An arginine on a loop of the target, just past a short helix, is the landmark of this site: in the starting model, both chains of an antibody Fv close around it. The target is a DUF1883 domain-containing protein from Enterobacterales, possibly just one domain of it. Every structure and every judgment of binding here is computed, and none is measured.

Target sequence: MTFIHSRMHLTADSIISVHSTHESNILLLDDENYSAYRCRDQFIYHGGFYRNFPAKISIPYTGNWNIILALPSEHITKIRHSINIIPA

Starting Fv: VH: EVQLLQSGAELVRPGALVKLSCKASGFSVTKHLMHWVKQRPEQGLEWFGWINTRSDFIIYDPKFQGKASITADTSSNTAYLQLSSLTSEDTAVYYCAGPESGKGPLAYWGQGTSVTVSS VL: DVLMTQTPLSLPVSLGDQASISCRSSQSLVDSYGDNELEWYLQKPGQSPKLLIYKASNRASGVPDRFSGSGSGTDFTLKISRVEAEDLGVYYCFQAYGLIETFGGGTKLEIK

Numbering is sequential along each chain. Antibody residues are marked heavy or light, and unmarked residues belong to the target. Our arginine is Arg40, which forms salt bridges with light Glu39 and Glu101. Heavy CDR-H1 and CDR-H2 follow its loop onward to Tyr45, while the light chain meets Phe3, Leu27 and the helix bearing Tyr34, Tyr37 and Arg38. Each mutant is compared with its parent, the best design so far.

We begin with light Y33D and light I100Q. The old CDR-L1 tyrosine rests against Tyr34, and the CDR-L3 isoleucine has no lasting contact. Predicted affinity is improved, so both mutations are carried forward. Light Asp33 makes no steady contact, but light Gln100 lies against Pro72 and hydrogen-bonds to its backbone, and light Asp1 reaches Thr2 and Glu74. This added foothold may outweigh the lost aromatic contact, though we cannot divide the credit.

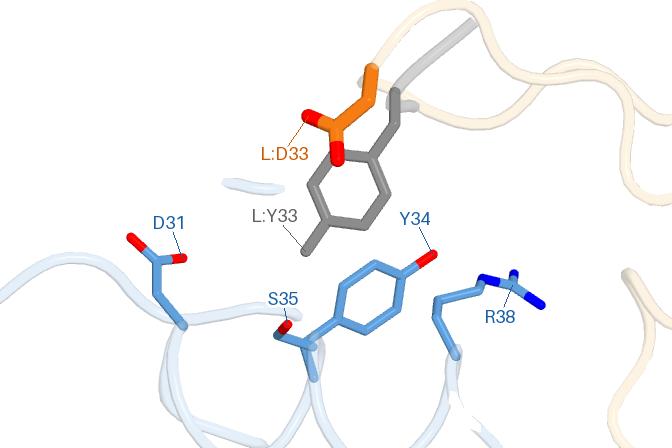
Light Y33D near target Tyr34 and Arg38, with the old side chain gray, the new one orange and target residues blue. Only one of the repeated predictions is pictured each time, with dashes for its possible hydrogen bonds; the text goes by what most predictions agree on, which may be fewer bonds.

Next come heavy F57L, heavy G102E and light Q27Y. Heavy Phe57 touches Leu27 and Tyr45, heavy Gly102 grazes Cys39 and Asp41, and light Gln27 hydrogen-bonds to the backbone of Thr2 and Phe3. Per the model, this mutant probably impairs recognition severely. The pose shifts: the leucine meets Phe43 and Tyr45, while the glutamate and tyrosine find no steady partner. Lost backbone bonds or an acid near Asp41 could be responsible.

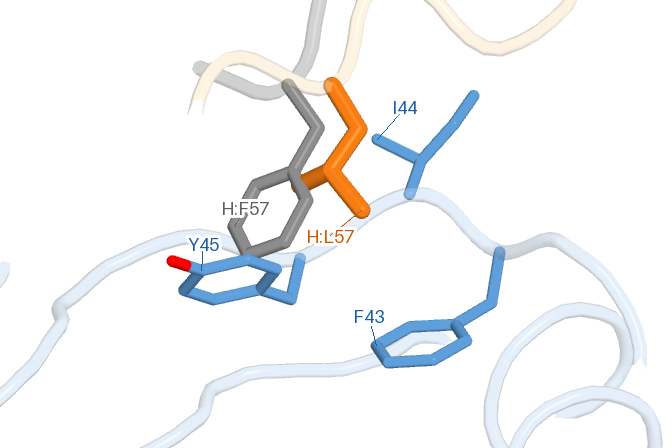
Heavy F57L with target Phe43, Ile44 and Tyr45, the old binder overlaid on the new pose.

Heavy L33E changes a CDR-H1 leucine that lies along Arg40, Asp41, Gln42 and Phe43 and shares a backbone hydrogen bond with Arg40. The predicted result is a large loss relative to the parent. The model can no longer place the antibody with confidence. Probably a charge is costly in this snug spot beside Asp41, even with an arginine nearby.

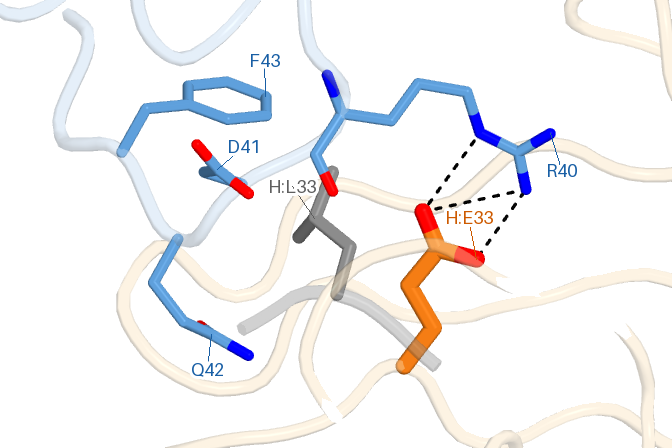
Heavy L33E with target Arg40, Asp41, Gln42 and Phe43.

Consider heavy K31D with light E37A. The lysine bonds to Gln42 backbone to backbone, and the glutamate only brushes Arg38. Modelled engagement of the target falls sharply. Both contacts survive, although light Asp31 loses a hydrogen bond to Tyr34. The contacts at the mutated positions do not explain the drop.

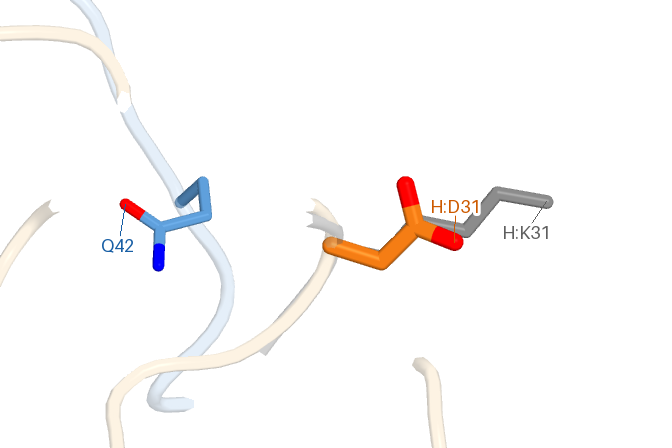
Heavy K31D with target Gln42.

Heavy G104E replaces a CDR-H3 glycine whose backbone hydrogen-bonds to Arg40. The computed verdict is a loss. The glutamate makes no steady contact, the hydrogen bond disappears, and heavy His35 leaves Arg40 as heavy Pro105 comes against it. Glycine may permit a close backbone approach that glutamate prevents.

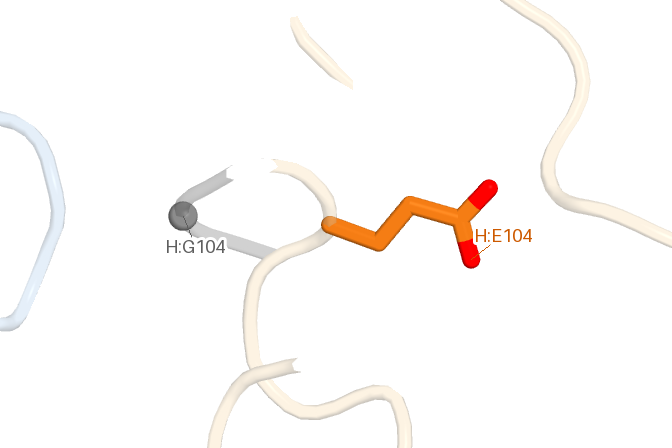
Heavy G104E, with the old binder overlaid on the new pose and no target residue near enough to draw.

Light E37Y returns to the CDR-L1 glutamate at the fringe of Arg38. Predicted affinity rises, and this mutant becomes the parent. Light Tyr37 now lies against Arg38, while light Asp31 withdraws from it. An aromatic ring offers arginine a broad, flat surface, which apparently serves better than an acid that scarcely reaches it.

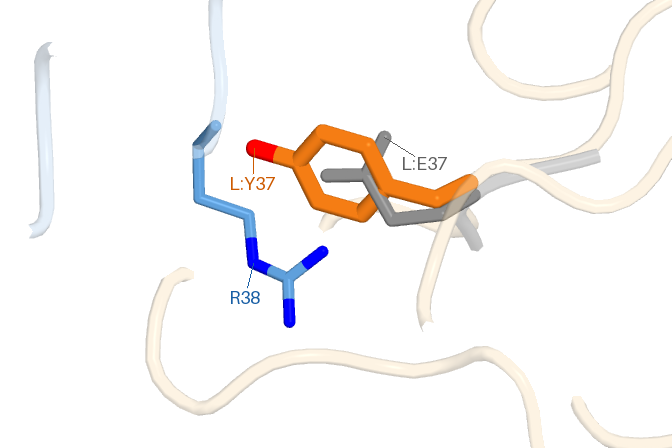
Light E37Y with target Arg38.

Now take heavy K31N and heavy L106Q. The lysine has its backbone bond to Gln42, and the CDR-H3 leucine presses against Arg40. According to the model, recognition is probably much weaker. The asparagine keeps the backbone bond, but the glutamine hardly reaches Arg40. Losing nonpolar support for the arginine is a plausible cause, although both mutants that remove heavy Lys31 fare badly.

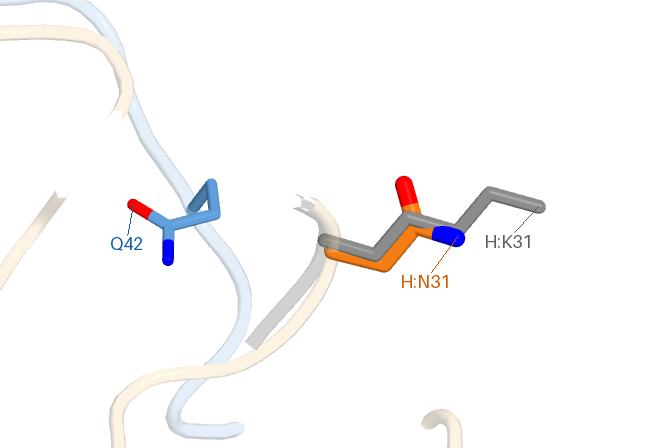
Heavy K31N with target Gln42.

Heavy V29I is combined with light Y97G and light L99T. The valine's backbone bonds to Gln42. Light Tyr97 covers Phe3 and Arg38, and light Leu99 nestles among Phe3, Asn25, Leu27, Tyr37, Ile68 and Ala70. Predicted binding falls far below the parent's. The isoleucine keeps its bond, but the glycine retains only a backbone bond to Arg38, and the threonine reaches just Phe3 and Tyr37. The likely cost is an underfilled, largely hydrophobic patch.

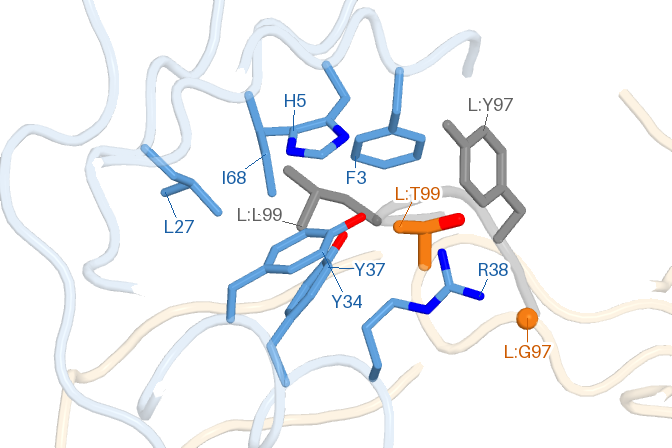
Light L99T and Y97G with target Phe3, Leu27, Tyr37, Arg38 and neighbors.

Another mutant carries heavy S55N, light Q27N and light L99A. The serine bonds to the Phe43 backbone and touches Tyr45, the glutamine bonds to Thr2 and Phe3, and the leucine fills the patch just described. The outcome for modelled engagement is a large loss. Both asparagines lose their predecessors' hydrogen bonds, and the alanine packs against Phe3 alone. Each change removes something, so any could contribute.

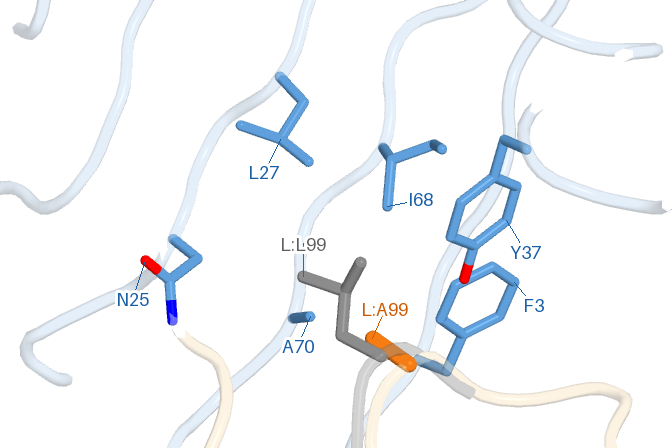
Light L99A with target Phe3, Leu27, Tyr37, Ala70 and neighbors.

Heavy F57L appears again, now with heavy K103H and P105G. The phenylalanine touches Leu27 and Tyr45, while the CDR-H3 lysine and proline skim Cys39 and Arg40, respectively. The predicted verdict is a gain, and all three mutations join the parent. The leucine settles on Phe43 and Tyr45, the histidine has no steady contact, and the glycine still skims Arg40. A better fit on the aromatic pair or a more relaxed CDR-H3 might explain it. F57L is evidently tolerable here, which turns suspicion toward its earlier companions.

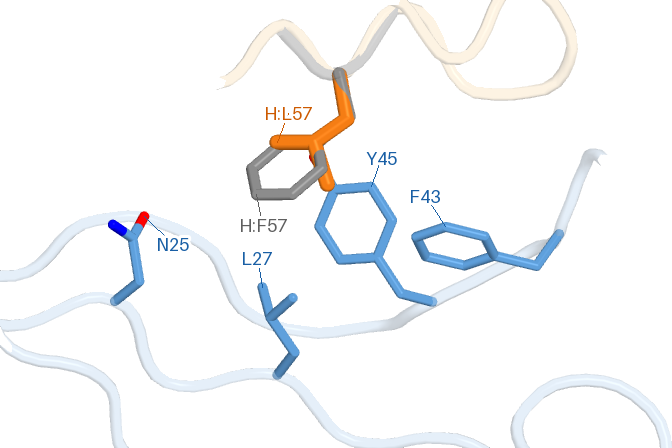
Heavy F57L with target Asn25, Leu27, Phe43 and Tyr45.

We turn to heavy R54N, light D31Q and light G98K. The arginine lies along Gln42, Phe43 and Ile44, the aspartate hydrogen-bonds to His5 and Tyr34, and the glycine's backbone bonds to Tyr37. Predicted affinity is badly compromised. The asparagine touches only Gln42, the glutamine keeps the Tyr34 bond but loses His5, and the lysine trades Tyr37 for Thr2 and Phe3. The new contacts seemingly cannot repay losses on both chains.

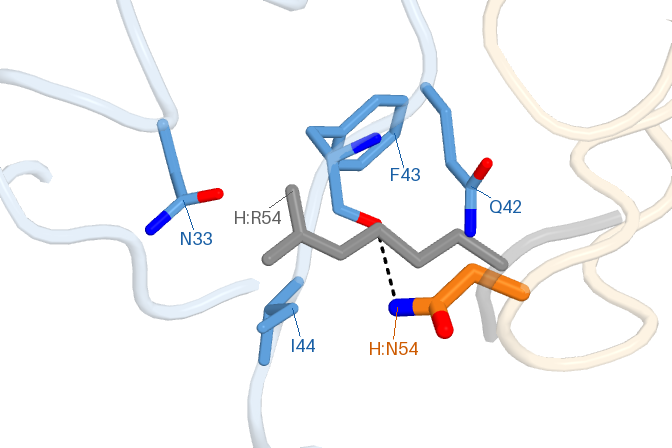
Heavy R54N with target Asn33, Gln42, Phe43 and Ile44.

Light A96E alters a CDR-L3 alanine at the edge of Arg38 and Arg40. Per the model, it probably leaves recognition about the same, and the parent stays. The glutamate does form a salt bridge with Arg40. With two acids already serving that arginine, a third may only just repay the cost of shedding its water.

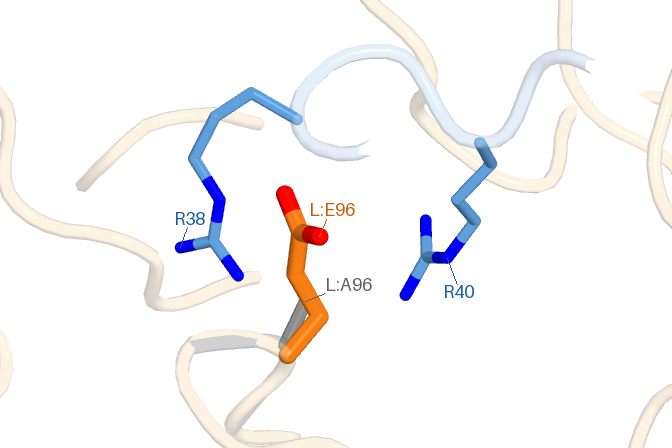
Light A96E with target Arg38 and Arg40.

Heavy L33Y and S55F are paired with light Y97G. The leucine spans Arg40 to Phe43, the serine bonds to the Phe43 backbone, and the tyrosine covers Phe3 and Arg38. The computed result is a steep loss against the parent. Heavy Tyr33 keeps the leucine's contacts, and heavy Phe55 gains packing but gives up the hydrogen bond. Heavy Asn52 and Arg54 lose contacts with the loop, suggesting crowding, while light Gly97 again leaves its two partners without the ring.

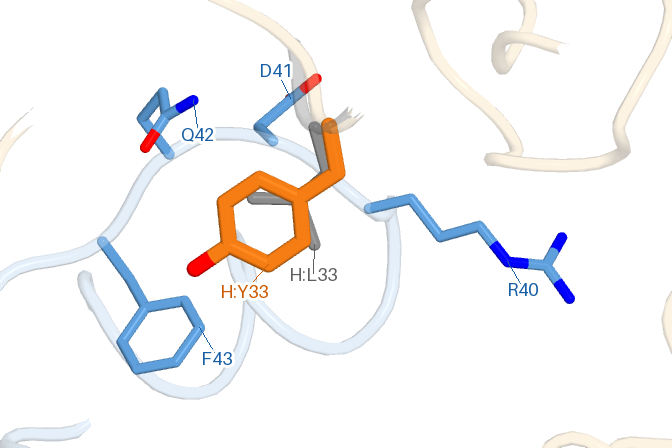
Heavy L33Y with target Arg40, Asp41, Gln42 and Phe43.

Heavy G102D and light L99G change a glycine that grazes Cys39 and the leucine in the hydrophobic patch. Engagement is predicted to be far poorer. The pose shifts, the aspartate finds no steady partner, and light Gly99 ends up in a backbone bond with Phe49. Emptying the patch probably removes an anchor, though both mutants with an acid at heavy 102 also change pose.

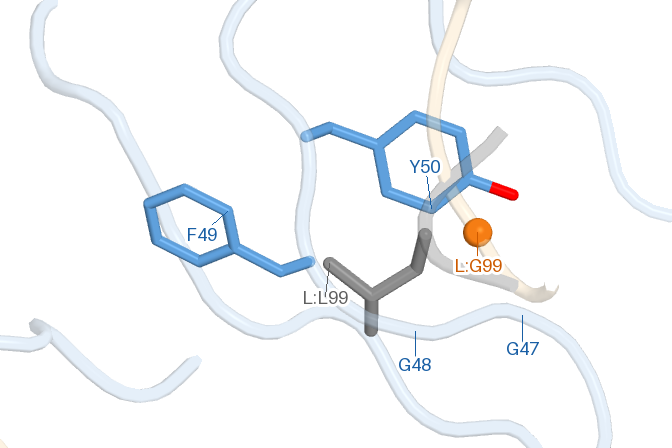
Light L99G with target Gly47, Gly48, Phe49 and Tyr50, the old binder overlaid on the new pose.

Heavy T30L and light S32R replace residues that lightly touch Gln42 and His5, respectively. The modelled verdict is neutral, and neither is kept. The leucine remains peripheral. The arginine lies against His5 and Arg7, but it brings like charges together, and light Asp31 loses its His5 bond. These effects may cancel.

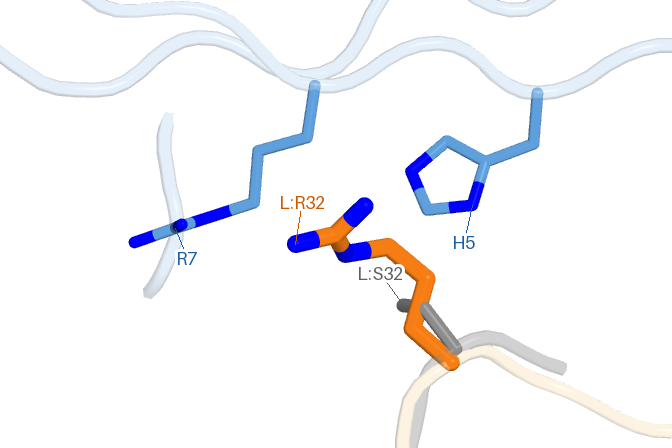
Light S32R with target His5 and Arg7.

The best design overall carries light Y33D, E37Y and I100Q with heavy F57L, K103H and P105G. It is predicted to bind far better than the start, with a confidently modelled interface.

Final Fv: VH: EVQLLQSGAELVRPGALVKLSCKASGFSVTKHLMHWVKQRPEQGLEWFGWINTRSDLIIYDPKFQGKASITADTSSNTAYLQLSSLTSEDTAVYYCAGPESGHGGLAYWGQGTSVTVSS VL: DVLMTQTPLSLPVSLGDQASISCRSSQSLVDSDGDNYLEWYLQKPGQSPKLLIYKASNRASGVPDRFSGSGSGTDFTLKISRVEAEDLGVYYCFQAYGLQETFGGGTKLEIK

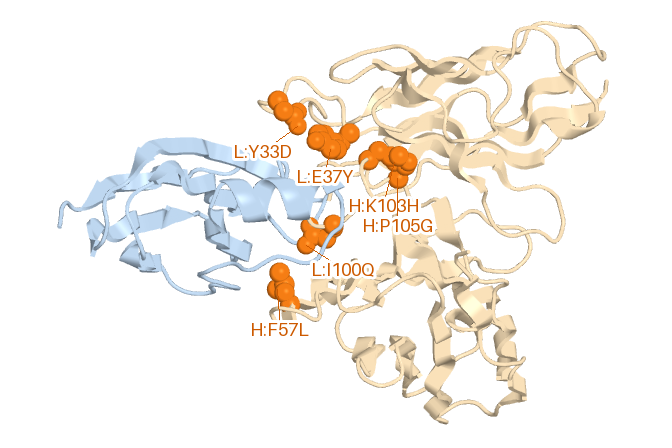
The final complex, target pale blue and antibody pale orange, with side chains changed from the start as orange spheres.

What does this target want? The predictions favor an enclosed Arg40, paired with light Glu39 and Glu101, flanked by leucines at heavy 33 and 106, and approached by glycine at heavy 104. They favor an aromatic ring at light 37 against Arg38. Mutants that combine several changes also point, less firmly, to tyrosine at light 97 and leucine at light 99 for the patch around Phe3, and to leucine at heavy 57 for Phe43 and Tyr45. The best model is further held by hydrogen bonds from CDR-H1 and CDR-H2 to Gln42 and Phe43, from light Gln27 to the target's N-terminal backbone, and from light Asp31 to His5 and Tyr34.

The predictions argue against acids at heavy 33 and 104, and more tentatively against an acid at heavy 102, replacing heavy Lys31 or shrinking the CDR-L3 side chains that cover Phe3. No added acid tested alone improves predicted binding, so close packing around the target's arginines looks more promising than extra charge.